# Editing a nanobody against a signal recognition particle protein

The target is a signal recognition particle protein from Alphaproteobacteria, possibly a single domain of it.

Target sequence: MRWLVPLLLCTYATAGAAQDLKSMTLANELGSVLASEELCDLSYNQSAIAAFIEKRVKADDLGFATNLRMMTAGQEFQLKGISASSKTAHCAQIRRVAKAYGFVS

Starting nanobody: DVQLVESGGGLVQPGGSLRLSCAASGFTISIGVMGWFRQAPGKEREFIGAIKPGSDDTFYAVSVKGRFTISRDNSKNTLYLQMNSLRPEDTAVYYCAALVPSPGYPHEWQFYWGQGTLVTVSS

Structure prediction before any mutation:
């Protein structure tokens, strides 16, 4: 008598399954921009941030906000101790991206 | 391989305290964003709080702020969750989580999860 155990390790590997790469990529990109607000002396429009997320993040992606906050914290750490020239280059690009996102004028 | 192993769960009375531990291996916890999540029966996983890499800065969900404290001991590569003033609604499986930079790609981060430890707050 064949008794197969259809419960494979892949049903238990949900924690090790590939994350939604698109959602994680967006959290990383936006997290870099958000982590740079204070560093680059910017002041973002909060309604514009909310609108940006509403347009790009699925309503049922309930983990996105937490992932973004954790990515932002990681990016803040990576930006600590960068040289003055690296900060200047970084913030020049951040200002362009923030404007394109509508976060600044 | 990154591994996270939670311990310290159990049965506790309302108003009580409990400390959870998360032993990490395969990376140095000081470089990661380390956090705690929980999942109550029939509910989605809820964020509790996290501690930032390179510092002791923490942030918490509103539901636990002022009652729960996250800390780490870098010499033991271990994350802690101190839970005080426990309530029946804190009953859940508690998960340790790590957001760790990828080797060679420090702007790329990976999430890792423990298997969880059960906390029951019963009156």
């Amino acid at each position: 008598m064949r008794w197969l155990v259809p419960l494979l390790l892949c049903t238990y590997a949900t924690a090790g399954a590939a994350q939604d790469l698109k959602s994680m990529t967006l959290a990383n990109e936006l997290g870099s921009v958000l982590a740079s607000e204070e560093l680059c002396d910017l002041s973002y429009n909060q309604s514009a941030i909310a609108a940006f997320i509403e347009k790009r993040v699925k309503a049922d992606d309930l983990g996105f906000a937490t992932n973004l906050r954790m990515m932002t914290a990681g990016q803040e750490f990576q930006l600590k101790g960068i040289s003055a020239s690296s900060k200047t280059a970084h913030c020049a690009q951040i200002r362009r991206v923030a404007k394109a996102y509508g976060f600044v004028s | 391989d990154v591994q996270l192993v939670e311990s310290g769960g159990g049965l506790v009375q309302p108003g009580g305290s409990l400390r959870l531990s998360c032993a990490a291996s395969g990376f140095t916890i000081s470089i990661g964003v380390m956090g705690w999540f929980r999942q109550a029966p029939g509910k989605e996983r809820e964020f509790i709080g996290a501690i930032k890499p390179g510092s002791d800065d923490t942030f918490y969900a509103v539901s636990v702020k002022g009652r729960f404290t996250i800390s780490r001991d870098n010499s033991k590569n271990t994350l802690y969750l101190q839970m005080n003033s426990l309530r029946p609604e804190d009953t859940a499986v508690y998960y340790c989580a790590a957001l760790v930079p990828s080797p060679g790609y420090p702007h790329e981060w990976q999430f890792y999860w423990g298997q969880g430890t059960l906390v029951t707050v019963s009156s």

Every structure and binding outcome here is a computed prediction, not a measurement.

## CDR2 and CDR3 along the target helix

Design 1 makes the edit p.Pro53Trp in the binder's CDR2 (numbering is sequential along each chain) and is expected to reduce affinity. Pro53 rests against target Phe77, whereas the tryptophan variant cannot be placed on the target with confidence. The large indole may not fit where the compact proline ring does. The starting nanobody remains the running best.

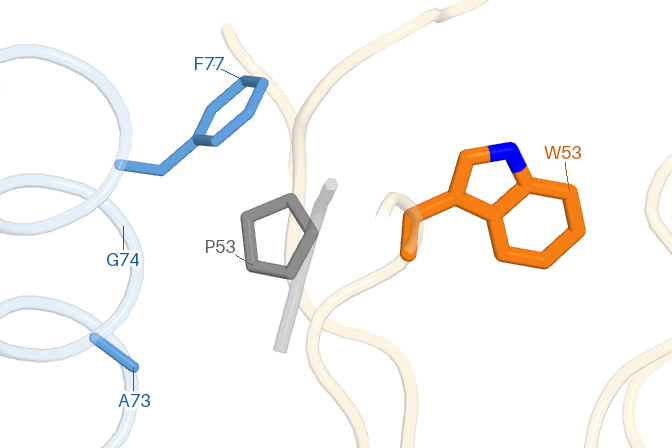
The p.Pro53Trp variant is laid onto the earlier pose, with the old side chain gray, the new one orange, and target Ala73, Gly74 and Phe77 blue. Throughout, dashed lines are the polar contacts of just the one model drawn; the text counts only contacts that most of the models share.

Design 2 introduces p.Leu99Met in CDR3, and the modelled interaction gets weaker. Leu99 nestles against target Met70 and Met71; the variant's position is uncertain. Both side chains are hydrophobic, so the loss may come from trading leucine's branched shape for a more flexible chain.

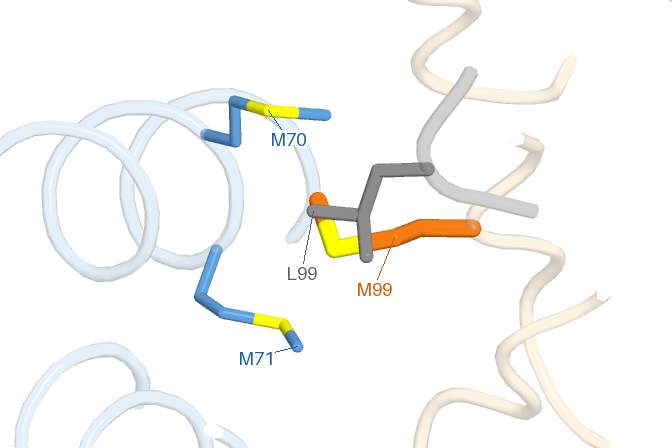
The edit p.Leu99Met appears with target Met70 and Met71.

Design 3, p.Pro53Tyr, is expected to be a weaker binder than the running best. No reliable arrangement emerges to replace proline's contact with target Phe77. Aromatic rings can stack on phenylalanine, but neither tyrosine nor tryptophan seems to profit from that here.

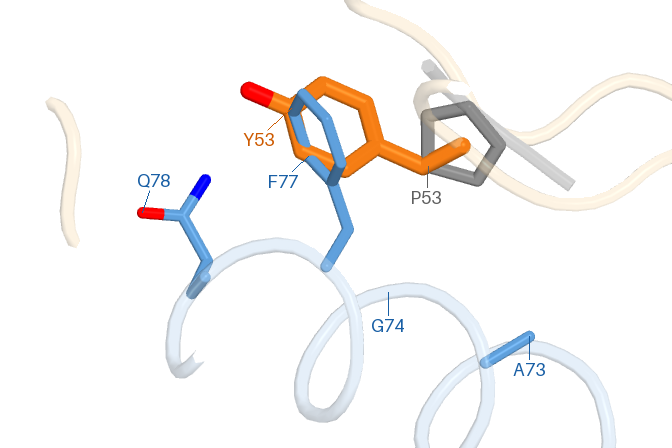
The p.Pro53Tyr variant is overlaid on the earlier pose beside target Ala73, Gly74, Phe77 and Gln78.

Design 4 carries p.Pro53Leu, which is predicted to impair binding. Leucine offers target Phe77 an aliphatic surface, as proline does, yet its contacts cannot be assigned. All three replacements add bulk and release proline's backbone constraint, suggesting that small size, rigidity or both matter.

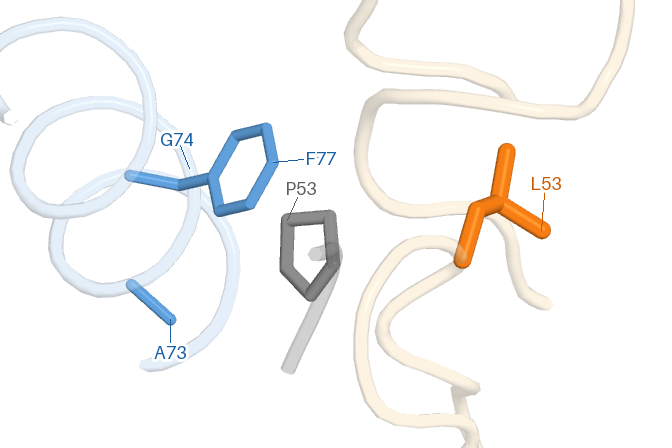
The edit p.Pro53Leu is shown with target Ala73, Gly74 and Phe77.

In design 5, the CDR2 edit p.Phe59Gln is expected to reduce affinity. Phe59 lies against target Arg69 and Met70, and the variant yields no dependable model of the complex. A polar amide is probably a poor substitute for a flat, nonpolar ring against these long side chains.

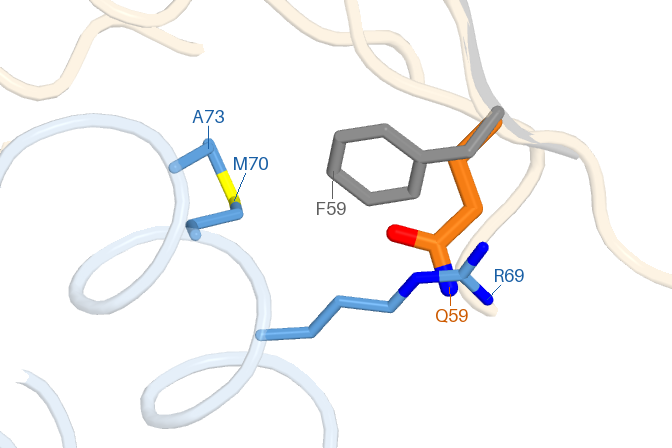
The p.Phe59Gln variant is laid onto the earlier pose near target Arg69, Met70 and Ala73.

With p.Lys52Phe in CDR2, design 6 is expected to be a weaker binder. Lys52 touches target Ala73 and forms a salt bridge with target Glu76. Where the phenylalanine would sit is unclear, but it cannot pair with a carboxylate, and its ring may fit less well than lysine's slender chain.

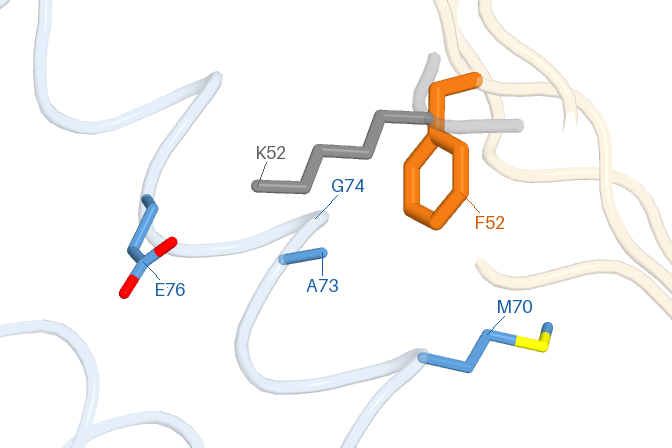
The edit p.Lys52Phe appears with target Met70, Ala73, Gly74 and Glu76.

Design 7 makes the edit p.Phe59Ser, and the modelled interaction gets weaker. Although the new geometry is unresolved, serine is probably too short to cover target Arg69 and Met70. Like glutamine, it gives up the ring's nonpolar surface.

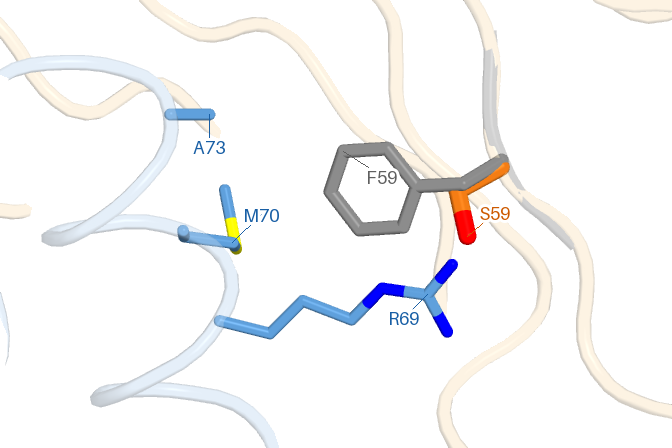
The p.Phe59Ser variant is overlaid on the earlier pose beside target Arg69, Met70 and Ala73.

Design 8 places p.Trp109Asn in CDR3, an edit predicted to impair binding. Trp109 spans target Met71, Gly74 and Gln78, while the variant has no trustworthy placement. A glycine leaves a hollow on a helix surface, which a broad indole can plausibly fill better than a small amide.

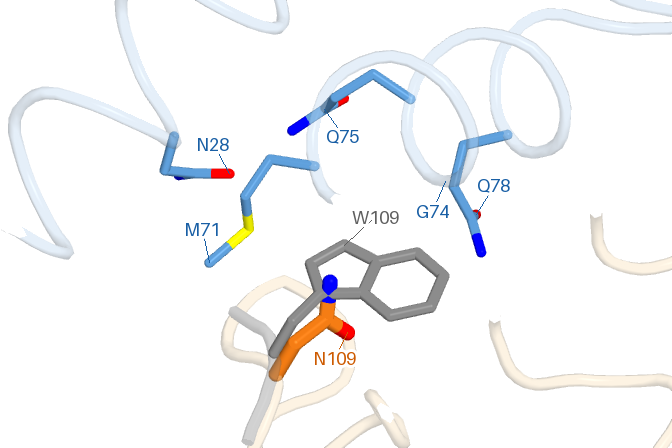
The p.Trp109Asn variant is laid onto the earlier pose with target Asn28, Met71, Gly74, Gln75 and Gln78.

## The middle of CDR3

Design 9, p.Pro106Thr, leaves predicted affinity about the same. Pro106 only grazes target Gln78, so there may be little to lose, although the threonine's contacts are uncertain. The starting nanobody is still the running best.

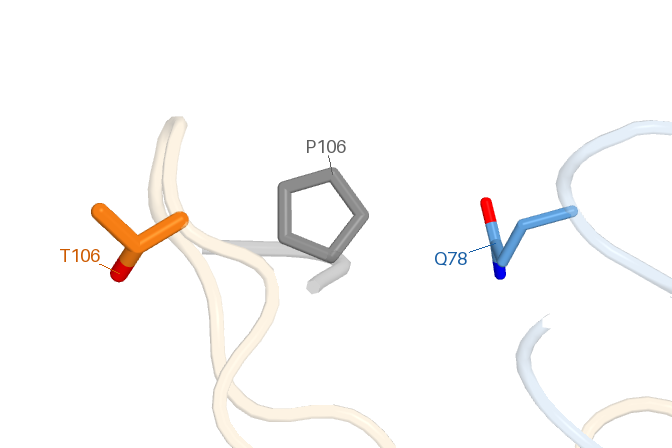
The p.Pro106Thr variant is overlaid on the earlier pose next to target Gln78.

Design 10 introduces p.His107Arg and is expected to enhance affinity. Both histidine and arginine make a backbone hydrogen bond to target Asn28, so the contacts do not explain the gain. This design becomes the running best, and Arg107 is carried forward.

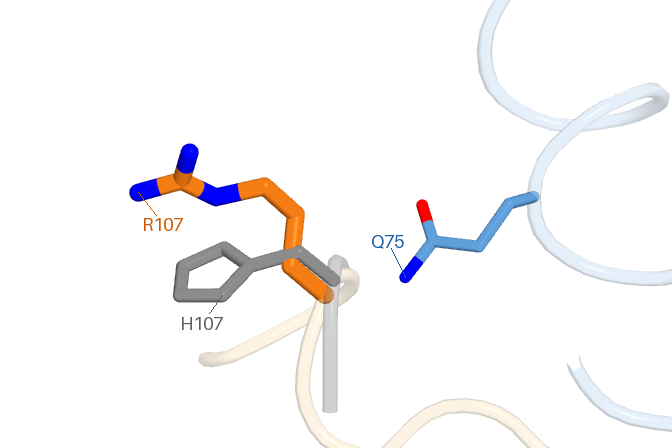
The edit p.His107Arg is shown with target Gln75.

## In and around the loop contacts

Design 11 adds p.Gly54Met in CDR2, and the modelled interaction gets much weaker. Gly54 only brushes target Phe77, and the variant cannot be positioned reliably. Losing so slight a contact seems unlikely to cost this much; the site may instead lack room for a large side chain.

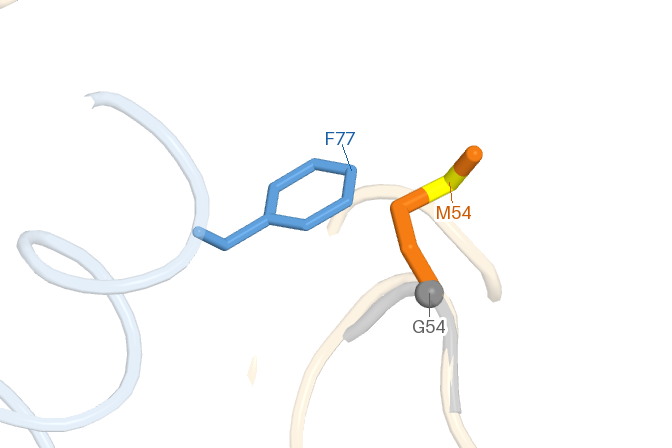
The p.Gly54Met variant is laid onto the earlier pose beside target Phe77.

Design 12, p.Gly54Leu, is expected to be a far weaker binder than the running best. Again, no credible arrangement replaces the light touch on target Phe77. Branched and unbranched side chains fare alike, suggesting that the loop needs glycine's small size or its unusual backbone freedom.

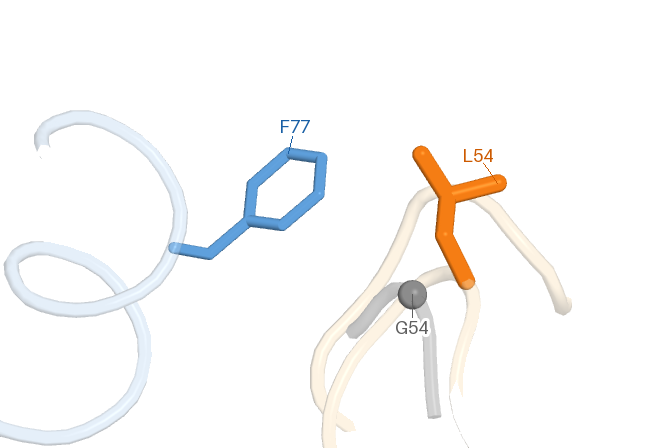
The edit p.Gly54Leu appears with target Phe77.

In design 13, the CDR3 edit p.Glu108Gly is predicted to impair binding. Neither residue holds a lasting contact with the target, but the binder shifts and its Arg107 loses the backbone hydrogen bond to target Asn28. Glycine may loosen the loop and so disturb its neighbor.

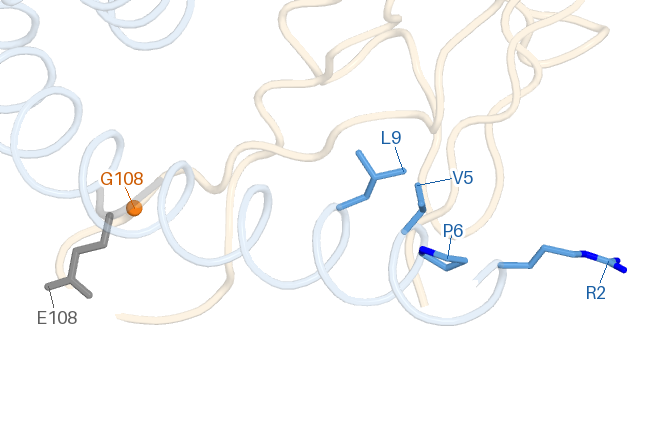
The edit p.Glu108Gly is shown with target Arg2, Val5, Pro6 and Leu9.

Design 14 carries p.Tyr105Val in CDR3, and the modelled interaction is essentially unchanged in strength. The binder moves, but neither tyrosine nor valine engages the target consistently, which may explain the tolerance. The edit is not kept.

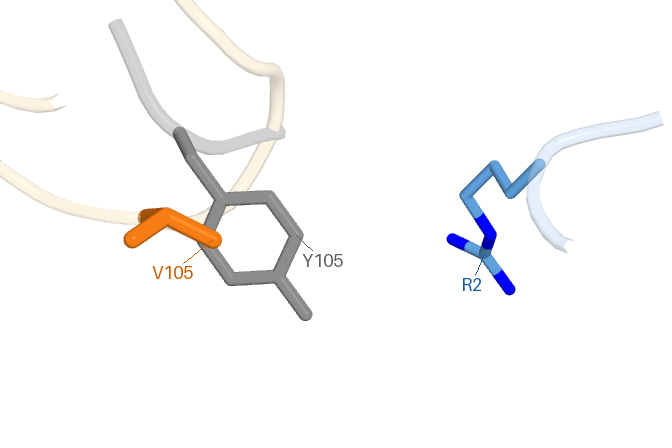
The edit p.Tyr105Val appears with target Arg2.

Design 15 makes the edit p.Phe59Tyr, which is expected to reduce affinity sharply. In the running best, Phe59 leans on target Arg69; the variant's contacts cannot be established. The added hydroxyl may crowd the site or be buried without a partner. Together with glutamine and serine, tyrosine suggests that this position prefers a wholly nonpolar side chain. Design 10 remains the running best.

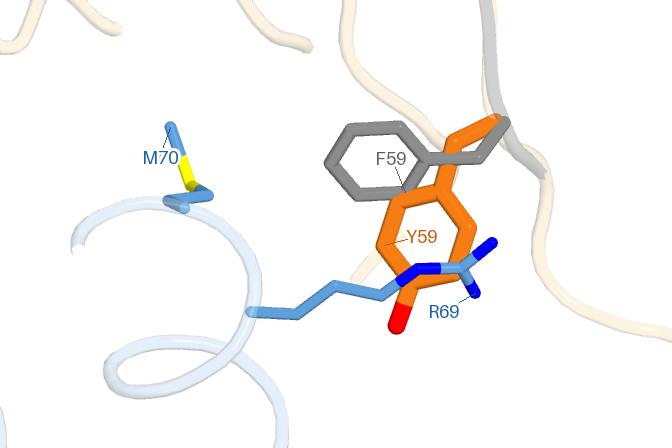
The p.Phe59Tyr variant is overlaid on the earlier pose beside target Arg69 and Met70.

## CDR3 and the two target helices

Design 16 introduces p.Glu108Phe and is expected to be a stronger binder. Where glutamate has no stable partner, phenylalanine settles against target Thr25 and Asn28.

The binder also shifts. Its Arg107 now makes a backbone hydrogen bond to target Gln75 instead of Asn28, while its Trp109 gains one to target Asn28 and loses contact with target Met71. The salt bridge between binder Lys52 and target Glu76 disappears. The new packing and hydrogen bonds apparently outweigh these losses, and the contrast with glycine suggests that a substantial side chain at position 108 helps to seat the loop. This design becomes the running best.

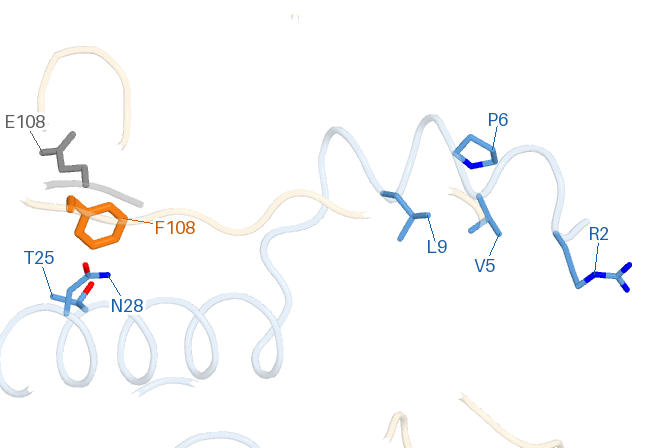
The edit p.Glu108Phe is shown with target Arg2, Val5, Pro6, Leu9, Thr25 and Asn28.

Design 17 adds p.Phe111Tyr in CDR3, which is predicted to improve binding. Phe111 sits against target Met24 and Met70. Tyrosine keeps both contacts, and also touches target Asn67 and hydrogen-bonds to it. The gain probably arises because the ring retains its hydrophobic neighbors while the hydroxyl finds a polar partner. The same substitution is very costly at binder position 59, so a hydroxyl's value appears to depend on its surroundings. Tyr111 is kept.

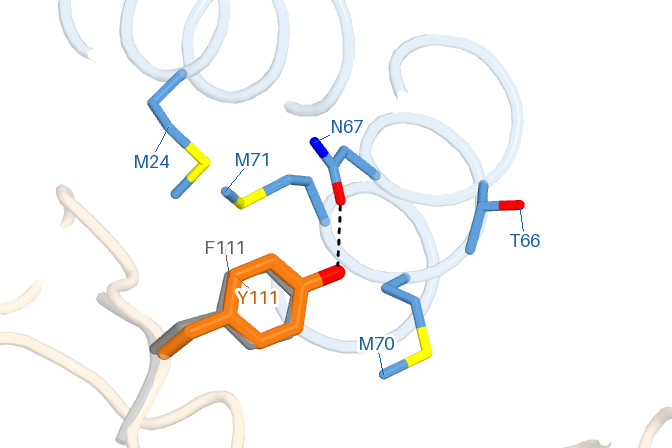
The edit p.Phe111Tyr appears with target Met24, Thr66, Asn67, Met70 and Met71.

## The interface as a whole

Design 17 is the overall best, combining p.His107Arg, p.Glu108Phe and p.Phe111Tyr. It is expected to be a far stronger binder than the starting nanobody, although its interface is modelled with only moderate confidence.

Final nanobody: DVQLVESGGGLVQPGGSLRLSCAASGFTISIGVMGWFRQAPGKEREFIGAIKPGSDDTFYAVSVKGRFTISRDNSKNTLYLQMNSLRPEDTAVYYCAALVPSPGYPRFWQYYWGQGTLVTVSS

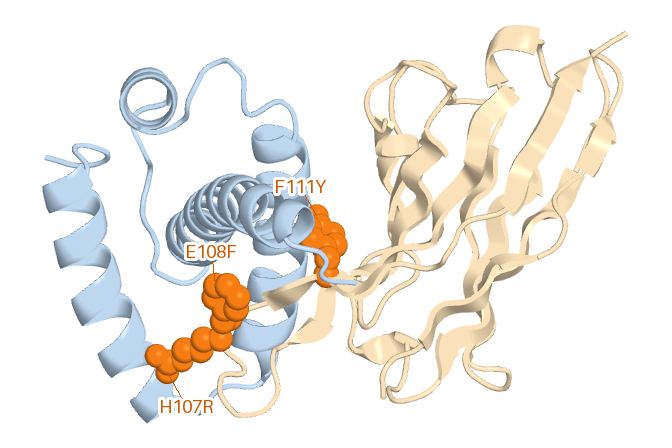
The final complex shows the target in pale blue and the binder in pale orange, with side chains that differ from the start as orange spheres.

The predictions favor a largely hydrophobic surface laid along the target helix from Thr66 to Gln78. Target Met70 is central, meeting binder Val33, Ala50, Phe59, Leu99 and Tyr111. The binder's framework residues Phe37 and Phe47 cover target Thr66, and its Trp109 covers target Gly74 and Gln78.

In CDR3, the predictions favor leucine at 99, arginine at 107, phenylalanine at 108 against target Thr25 and Asn28, tryptophan at 109, and tyrosine at 111 to hydrogen-bond with target Asn67. Backbone hydrogen bonds link this loop to target Asn28, Gln75 and Gln78. In CDR2, they favor lysine at 52, although its salt bridge is not retained, compact proline and glycine at 53 and 54, and a nonpolar ring at 59.

The changes they disfavor are phenylalanine at 52, added bulk at 53 or 54, polar groups at 59, methionine at 99, glycine at 108 and a small polar residue at 109.